The target is the bacterial small ribosomal subunit protein bS16, from the Terrabacteria group. Its binding site spans hydrophobic strand residues, a proline-rich loop and one face of a helix.

Target sequence: MAVKIRLKRMGAKKKPFYRIVVADSRSPRDGRFIETIGTYNPVAEPAEIKIDEELALKWLQNGAKPSDTRSLLSKQGLLEKFHNLKYGK

Starting antibody Fv: VH: QVQLVQSGAEVKKPGASVKVSCKASGYTSDFTKMNWMRQAPGQGLEWMGWILPDVGVTTYADKFQGRVTFTLDTSISTAYMELSRLRSDDTAVYYCAREIADYDTGALAKWGQGTLVTVSS VL: DVVMTQSPLSLPVTLGQPASISCRSSQSLLHSNGNNYLHWYLQKPGQSPQLLIYLASNRGWGVPDRFSGSGSGTDFTLKISRVEAEDVGVYYCMQTFQGPRTFGQGTKLEIK

Predicted complex (target, then binder):
């Protein structure tokens, strides 16, 4: 079963706020999910991103694939840290 | 790879409105903001605001508040900027640009080709 | 509003020589997350702007490594290690730390 790390909308359309979630790849974007690993507030300036790094690394190690979150996870250094855990240690 | 194609040049009279389109081709993220800038002839760049495609929420620079409206037609992947009550000093090239898909940087990775709007009596 | 001041405004350079452009902000662009929300663009003659550097020091996609950015807080520098003919144009810094987002006035680089 393929799982993805993706953005899920919460909050109202005029006050958007997103969770960064792990979900089954077959689930609708804004539908059912397995676990929340962070948040994204796009209306803050600069925009705010918060990630539970330990939880994110756990899911990456368990095979979760970033979709629309790849650049976000890369900027936080999490993809590099995952790569080092997988291949360097 | 995203390309942004804008509508053609326009000539308007003072007091009129103009609506510039910006069509995204290729894959785009709804969570990446579309920004609008303008550049008067021989002058620097001026930020006008942004729209978030997923929900249509907007932010406008104070200078343009009340005269500018950003809208979307998601069915054709097109953003619009409408500027009303045009004045001669609104003569400029108008640009759309998409932010880097890291969601919090605000740097403008892809720019449209620009749309010249000339306001003359 | 955050005011962005570039210097010089006009920069004639000899082909193959280094070039340096300064950008100063009226307030710090350093966020508590450690990032400086300062970006550099090049607008070549007759073209739309293109991203060179984001977050002060990161090169954009496909940008040659002769371009580098440095600085923090209020003082930022764009350097070109060896100027090529294709580098001609106007360079802009931009801040995205605080709304409204603002650009410097531009630095015109010309080959002399």
């Amino acid at each position: 079963m393929a799982v993805k790390i993706r953005l899920k909308r919460m909050g109202a359309k005029k006050k958007p706020f997103y969770r960064i979630v792990v979900a089954d790849s077959r689930s609708p974007r804004d539908g059912r999910f397995i676990e929340t690993i962070g948040t994204y507030n796009p209306v803050a300036e600069p925009a705010e991103i918060k990630i539970d790094e330990e939880l994110a690394l756990k899911w990456l190690q368990n095979g979760a694939k970033p979709s629309d979150t790849r650049s976000l996870l890369s900027k936080q250094g999490l993809l590099e840290k995952f790569h080092n855990l997988k291949y360097g240690k | 790879q995203v390309q942004l194609v804008q509508s053609g040049a326009e000539v308007k009279k003072p007091g009129a409105s103009v609506k510039v389109s910006c069509k995204a081709s290729g894959y785009t993220s709804d969570f990446t903001k579309m920004n609008w800038m303008r550049q008067a002839p021989g002058q620097g760049l001026e930020w006008m605001g942004w729209i978030l495609p997923d929900v249509g929420v907007t932010t406008y620079a104070d200078k343009f508040q009340g005269r500018v409206t950003f809208t979307l037609d998601t069915s054709i992947s097109t953003a619009y900027m409408e500027l009303s009550r045009l004045r001669s000093d609104d003569t400029a090239v108008y640009y759309c640009a998409r932010e880097i898909a890291d969601y919090d940087t605000g740097a403008l990775a892809k720019w449209g080709q620009g749309t010249l709007v000339t306001v003359s009596s | 509003d955050v005011v962005m001041t570039q210097s010089p405004l006009s920069l004639p350079v000899t082909l193959g020589q280094p070039a340096s452009i300064s950008c100063r902000s009226s307030q710090s662009l350093l966020h508590s997350n450690g990032n400086n929300y300062l970006h550099w663009y090049l607008q070549k003659p007759g073209q739309s702007p293109q991203l060179l550097i984001y977050l002060a020091s990161n090169r954009g996609w496909g940008v040659p490594d002769r371009f580098s950015g440095s600085g923090s807080g209020t003082d930022f520098t764009l350097k070109i290690s060896r100027v090529e003919a294709e580098d001609v144009g106007v360079y802009y810094c931009m801040q995205t730390f605080q709304g409204p987002r603002t650009f410097g006035q531009g630095t015109k680089l010309e080959i002399k």

The target's strands contribute L7, Y18, Y40 and I49, the loop P42 to A47, and the helix S71, L72 and K75; P16 and D68 lie in other loops. Binder residues are marked HC (heavy chain) or LC (light chain) and numbered sequentially along each chain; unmarked residues are the target's. All structures and binding outcomes are computed, and none has been measured.

## Variant 1

V to L at HC position 55, with F to N at LC position 97, may render the binder more potent than the starting design, and this becomes the running best. In CDR-H2, HC L55 trades R9 and P16 for L7, Y18 and Y40, a hydrophobic patch that plausibly suits the longer leucine. The pose shifts, taking HC F31 off Y18 and onto Y40 and L72. LC position 97 still only grazes E45 and P46.

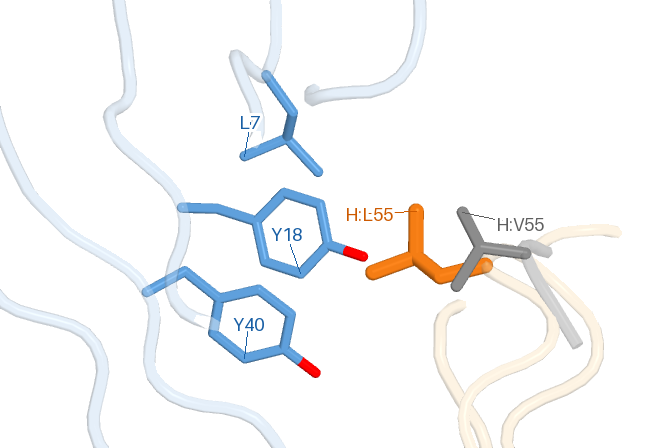
V to L at HC position 55 near L7, Y18 and Y40, with the old binder overlaid on the new pose (old side chain gray, new orange, target blue). In every panel, a dashed line is a polar contact in that particular model; the discussion ignores those that don't recur across predictions.

## Variant 2

With D to G at HC position 30 and R to Y at LC position 101, the predicted hold on the target is far weaker. HC D30 had a backbone hydrogen bond to K75, and LC R101 a salt bridge with E45. No reliable pose emerges, but tyrosine lacks arginine's charge and glycine may loosen CDR-H1.

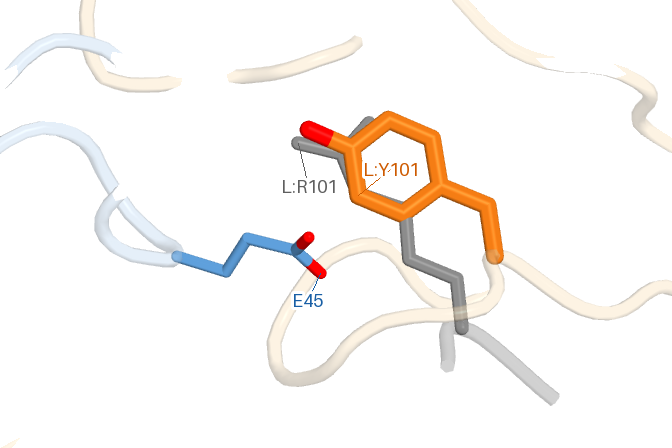
R to Y at LC position 101, beside E45.

## Variant 3

Checked in silico, D to W at HC position 30 with H to I at LC position 31 looks like a large downgrade. The former residues contacted K75 and P46, respectively, and the variant cannot be placed confidently. Tryptophan may be too bulky, or isoleucine a poor substitute for a flat ring against proline.

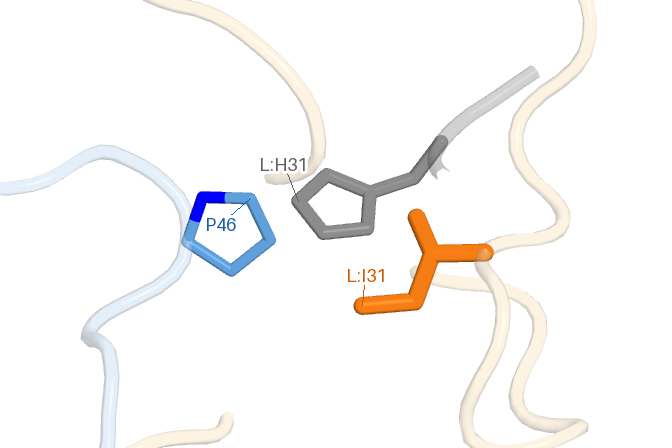
H to I at LC position 31, beside P46.

## Variant 4

For binding, A to S at HC position 101 with Y to K at HC position 103 is predicted to be beneficial, and both are carried forward. HC S101 only brushes K75, as alanine did. HC Y103, although engaged in the starting design, had no stable contact in variant 1, and lysine makes none. The contacts do not explain the gain.

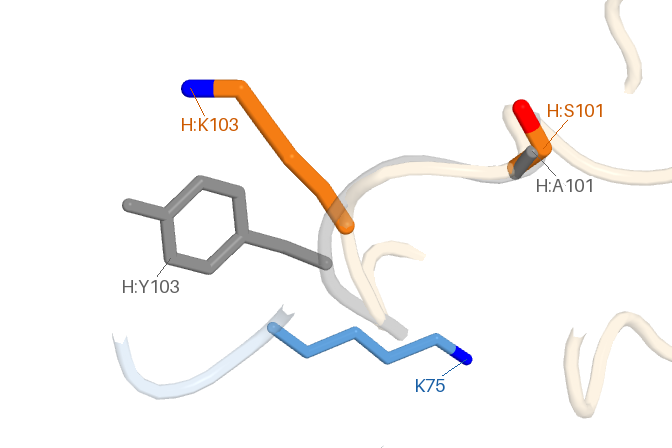
A to S at HC position 101 and Y to K at HC position 103, near K75.

## Variant 5

For D to F at HC position 104, N to R at LC position 97 and R to K at LC position 101, the computed verdict is neutral, and the running best stands. HC F104 gives up the K75 salt bridge but packs against Y40, A47, I49, L72 and K75. LC K101 loses the E45 salt bridge, and LC R97 stays peripheral. Added packing may offset the lost charge pairs.

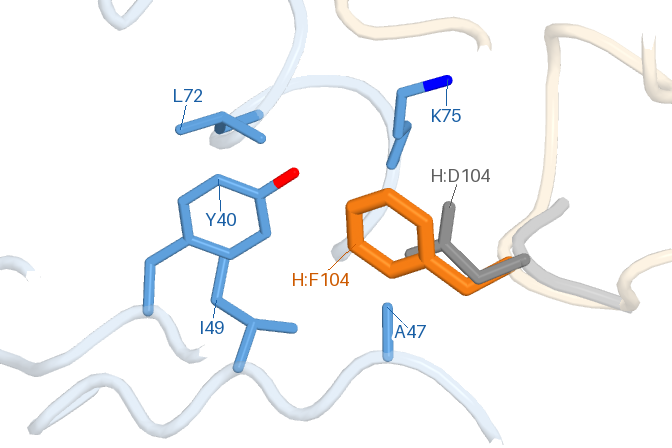
D to F at HC position 104, among Y40, A47, I49, L72 and K75.

## Variant 6

W to R at HC position 50 with Y to I at LC position 37 may render the binder far less potent. HC W50 lay against P42 and V43 and hydrogen-bonded to E45, while LC Y37 rested on P46. The new pose is uncertain; the loop probably prefers broad aromatic partners.

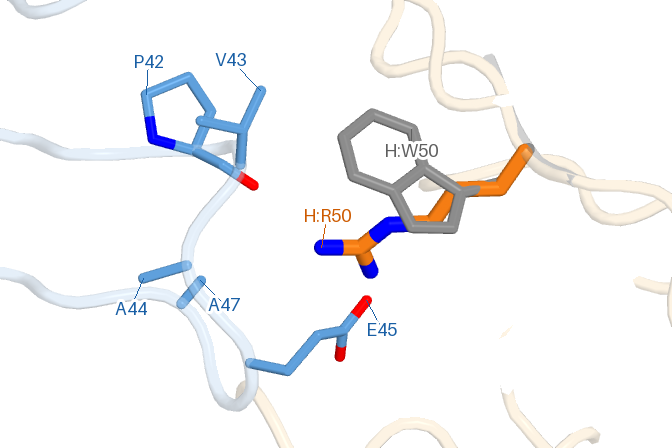
W to R at HC position 50, overlaid on the earlier pose near P42, V43 and E45.

## Variant 7

With S to Y at HC position 29, L to K at HC position 52 and D to I at HC position 104, the modelled hold is far weaker. HC Y29 finds no stable contact, and HC I104 exchanges the salt bridge for packing against A47, I49 and K75. HC K52 still meets Y40 but brings charge to a hydrophobic contact. That charge, or the separation of HC F31 from L7, Y40 and D68, may explain the decline.

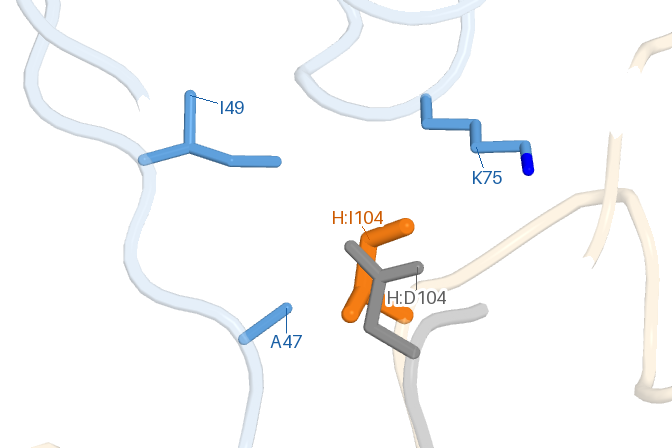
D to I at HC position 104, near A47, I49 and K75.

## Variant 8

In silico, W to V at HC position 50 with R to H at LC position 101 looks like a major downgrade, with no dependable pose. Both former residues engaged E45. Valine cannot make the side-chain hydrogen bond and offers P42 and V43 less surface, while mostly neutral histidine is unlikely to sustain the salt bridge.

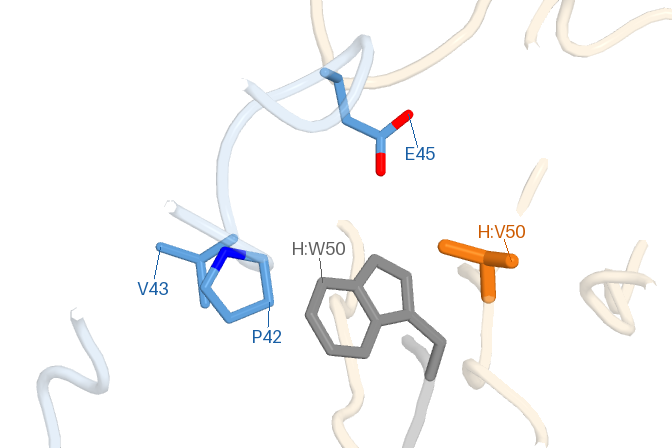
W to V at HC position 50, near P42, V43 and E45.

## Variant 9

For binding, D to F at HC position 30 with N to L at LC position 97 is predicted to be strongly detrimental. HC F30 loses the backbone bond to K75 and merely skims S71, and LC L97 hardly reaches E45. HC W50 also loses P42 and its E45 bond, losses that new contacts elsewhere apparently cannot repay.

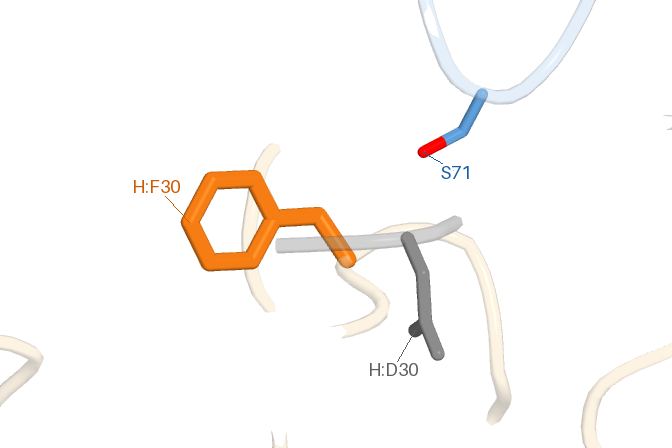
D to F at HC position 30, beside S71.

## Variant 10

For S to R at HC position 29, D to N at HC position 30 and Y to M at LC position 37, the computed verdict is strongly unfavorable. HC R29 loses serine's slight contact with S71, the backbone bond of HC N30 moves from K75 to S71, and LC M37 still meets P46. These modest changes leave the large decline unexplained.

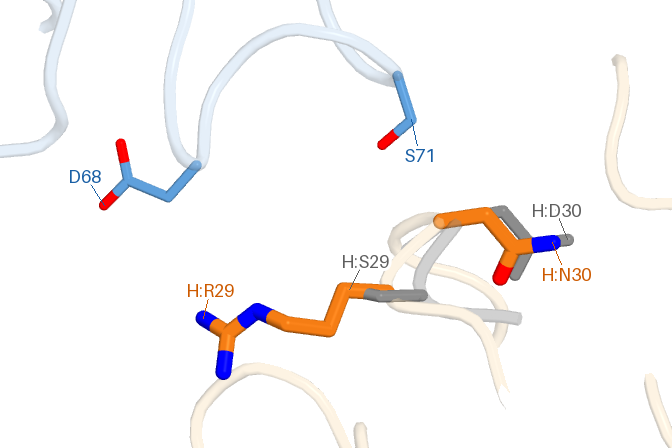
D to N at HC position 30 and S to R at HC position 29, near D68 and S71.

## Variant 11

S to F at HC position 29 with D to F at HC position 30 may render the binder much less potent. HC F29 makes no lasting contact, and HC F30 only grazes S71 and K75, without the backbone bond. Large rings may keep CDR-H1 from seating properly against the helix.

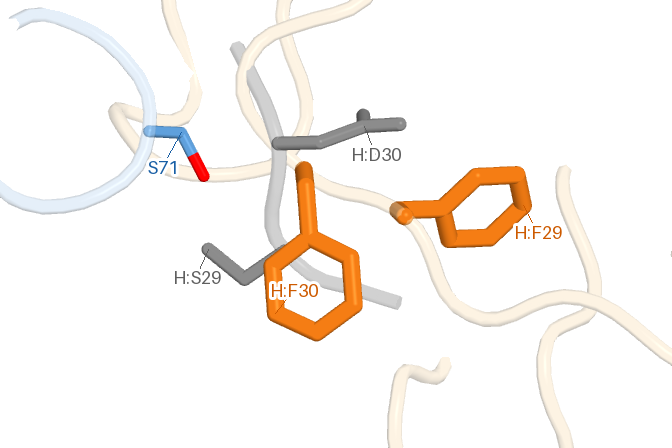
D to F at HC position 30 and S to F at HC position 29, near S71.

## Variant 12

With D to N at HC position 30, D to I at HC position 104 and N to R at LC position 97, the predicted hold is stronger, giving a new running best. HC N30 makes backbone hydrogen bonds to both S71 and K75. HC I104 replaces the salt bridge with packing against A47, I49 and K75, and LC R97 now bonds to the E45 backbone. K75 also gains a backbone bond from HC S101 and loses one from HC F31. Each mutation appeared earlier in an unimproved variant, so context seems to matter.

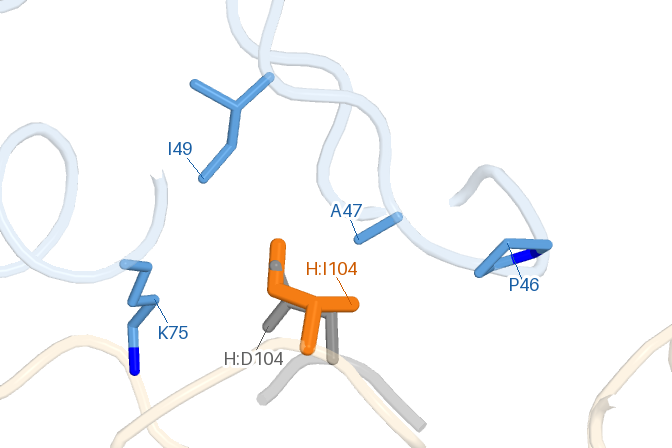
D to I at HC position 104, among P46, A47, I49 and K75.

## Variant 13

Checked in silico, S to D at HC position 101 with T to V at LC position 96 appears to make little difference, and neither is kept. HC D101 retains the K75 bond, as expected for a backbone interaction. LC V96 remains marginal to E45 and P46, and HC W50 loses its E45 bond without evident cost.

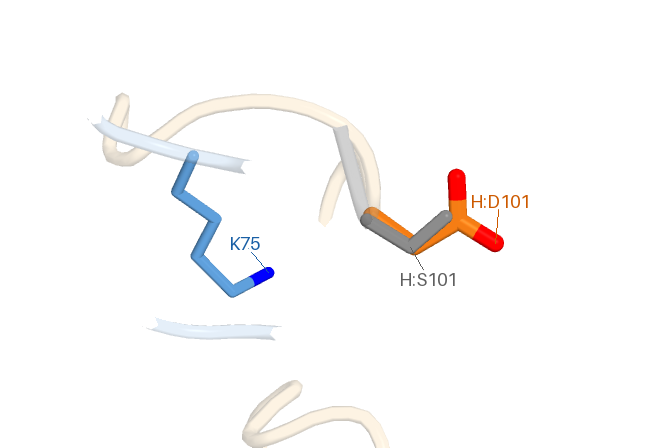
S to D at HC position 101, beside K75.

## Variant 14

For binding, I to D at HC position 104, L to F at HC position 108 and R to L at LC position 97 are together predicted to be highly detrimental. HC D104 regains the K75 salt bridge but leaves I49, and LC L97 loses the E45 backbone bond. HC position 108 has no stable contact either way. Hydrogen bonds from HC N30, HC W50 and HC S101 also disappear, and the combined losses probably outweigh the bridge.

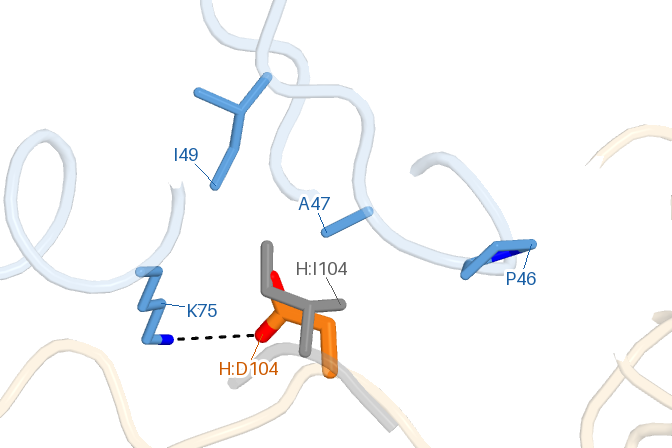
I to D at HC position 104, among P46, A47, I49 and K75.

## Variant 15

For I to V at HC position 104 with R to L at LC position 97, the computed verdict is unfavorable. The shorter HC V104 keeps A47 and I49 but no longer reaches K75. LC L97 rests on P46 instead of bonding to E45, and HC L52 leaves Y40. Any of these losses could contribute.

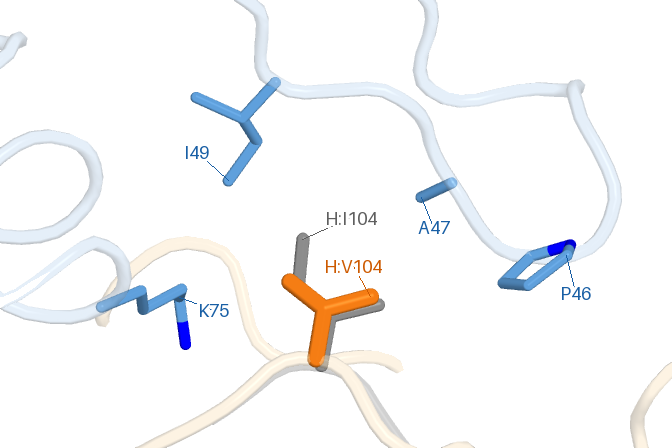
I to V at HC position 104, among P46, A47, I49 and K75.

## Variant 16

V to K at HC position 57 with R to S at LC position 97 may render the binder far less potent. HC K57 still touches P16, but LC S97 loses the E45 backbone bond. The pose shifts, costing HC N30 both helix bonds and HC F31 its Y40 contact, which suggests disruption well beyond the mutated sites.

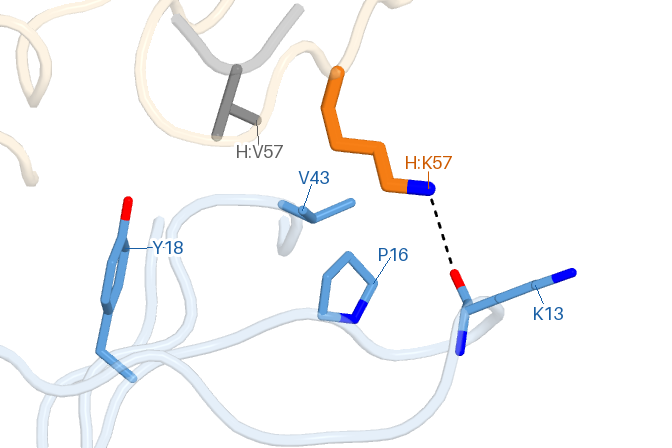
V to K at HC position 57, near K13, P16, Y18 and V43.

## Variant 17

With F to W at HC position 31, K to R at HC position 103 and R to K at LC position 97, the modelled hold is much weaker. HC F31 packed against L7, Y40, D68 and L72; in a shifted pose, tryptophan meets only Y18, perhaps being too large for that pocket. HC R103 newly engages Y40 and D68, but LC K97 loses the E45 bond and HC N30 both helix bonds.

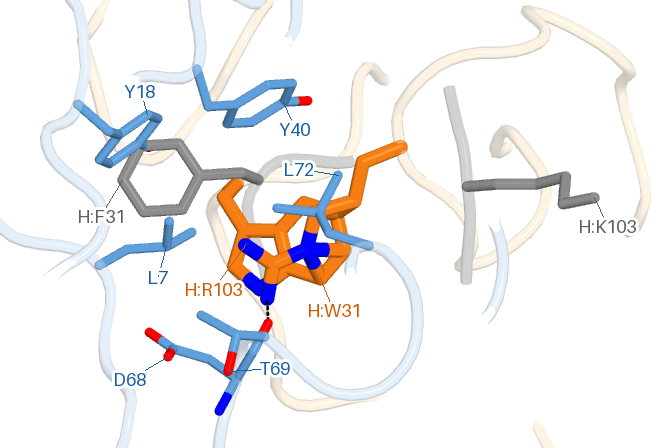
F to W at HC position 31 and K to R at HC position 103 near L7, Y18, Y40, D68 and L72, with the old binder overlaid on the new pose.

## Variant 18

In silico, I to F at HC position 104, R to L at LC position 97 and G to A at LC position 99 look like a downgrade. HC F104 keeps isoleucine's partners and adds Y40, while LC A99, like glycine, scarcely meets E45. LC L97 loses the E45 backbone bond, a plausible cause that no variant isolates.

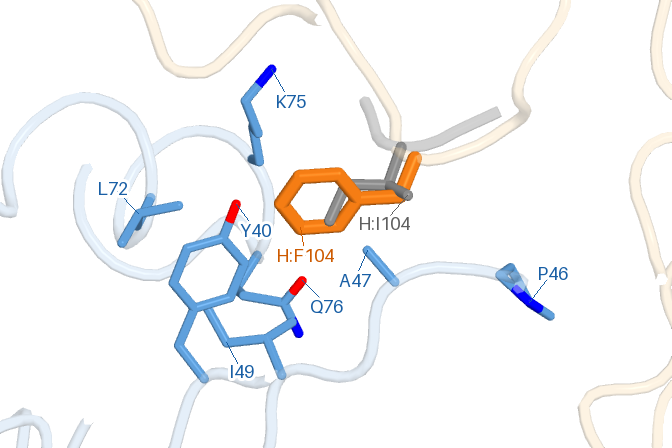
I to F at HC position 104, among Y40, A47, I49 and K75.

## Final design

Variant 12 is the best overall and is predicted to bind far better than the start, with moderate confidence in its interface. It carries HC N30, HC L55, HC S101, HC K103, HC I104 and LC R97.

Final sequence: VH: QVQLVQSGAEVKKPGASVKVSCKASGYTSNFTKMNWMRQAPGQGLEWMGWILPDLGVTTYADKFQGRVTFTLDTSISTAYMELSRLRSDDTAVYYCAREISDKITGALAKWGQGTLVTVSS VL: DVVMTQSPLSLPVTLGQPASISCRSSQSLLHSNGNNYLHWYLQKPGQSPQLLIYLASNRGWGVPDRFSGSGSGTDFTLKISRVEAEDVGVYYCMQTRQGPRTFGQGTKLEIK

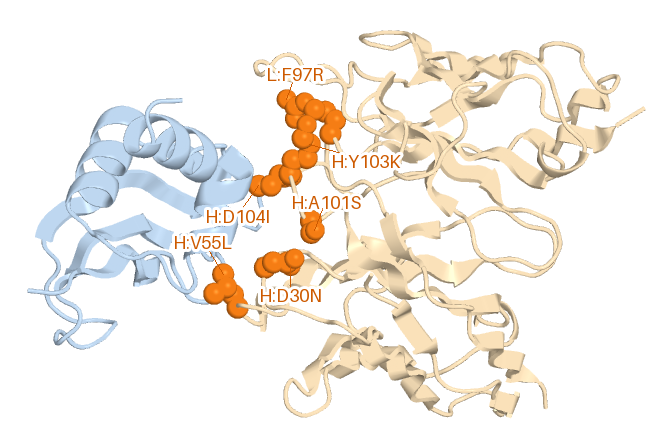
The final complex, with the target pale blue, the binder pale orange and side chains that differ from the start as orange spheres.

Because every variant combines mutations, preferences at single positions are inferences. On the strands, the predictions favor hydrophobic side chains: HC F31, HC L52 and HC L55 around L7, Y18 and Y40, and HC I104 between A47, I49 and K75. Along the proline-rich loop, they favor the rings of HC W50, LC H31 and LC Y37, with LC R97 and LC R101 holding E45 by backbone and charge. At the helix, they favor backbone hydrogen bonds from compact polar residues at HC positions 30 and 101. They disfavor bulk at HC positions 29 and 30, tryptophan at HC position 31, lysine at HC positions 52 and 57, and loss of the rings or arginines that grip the loop.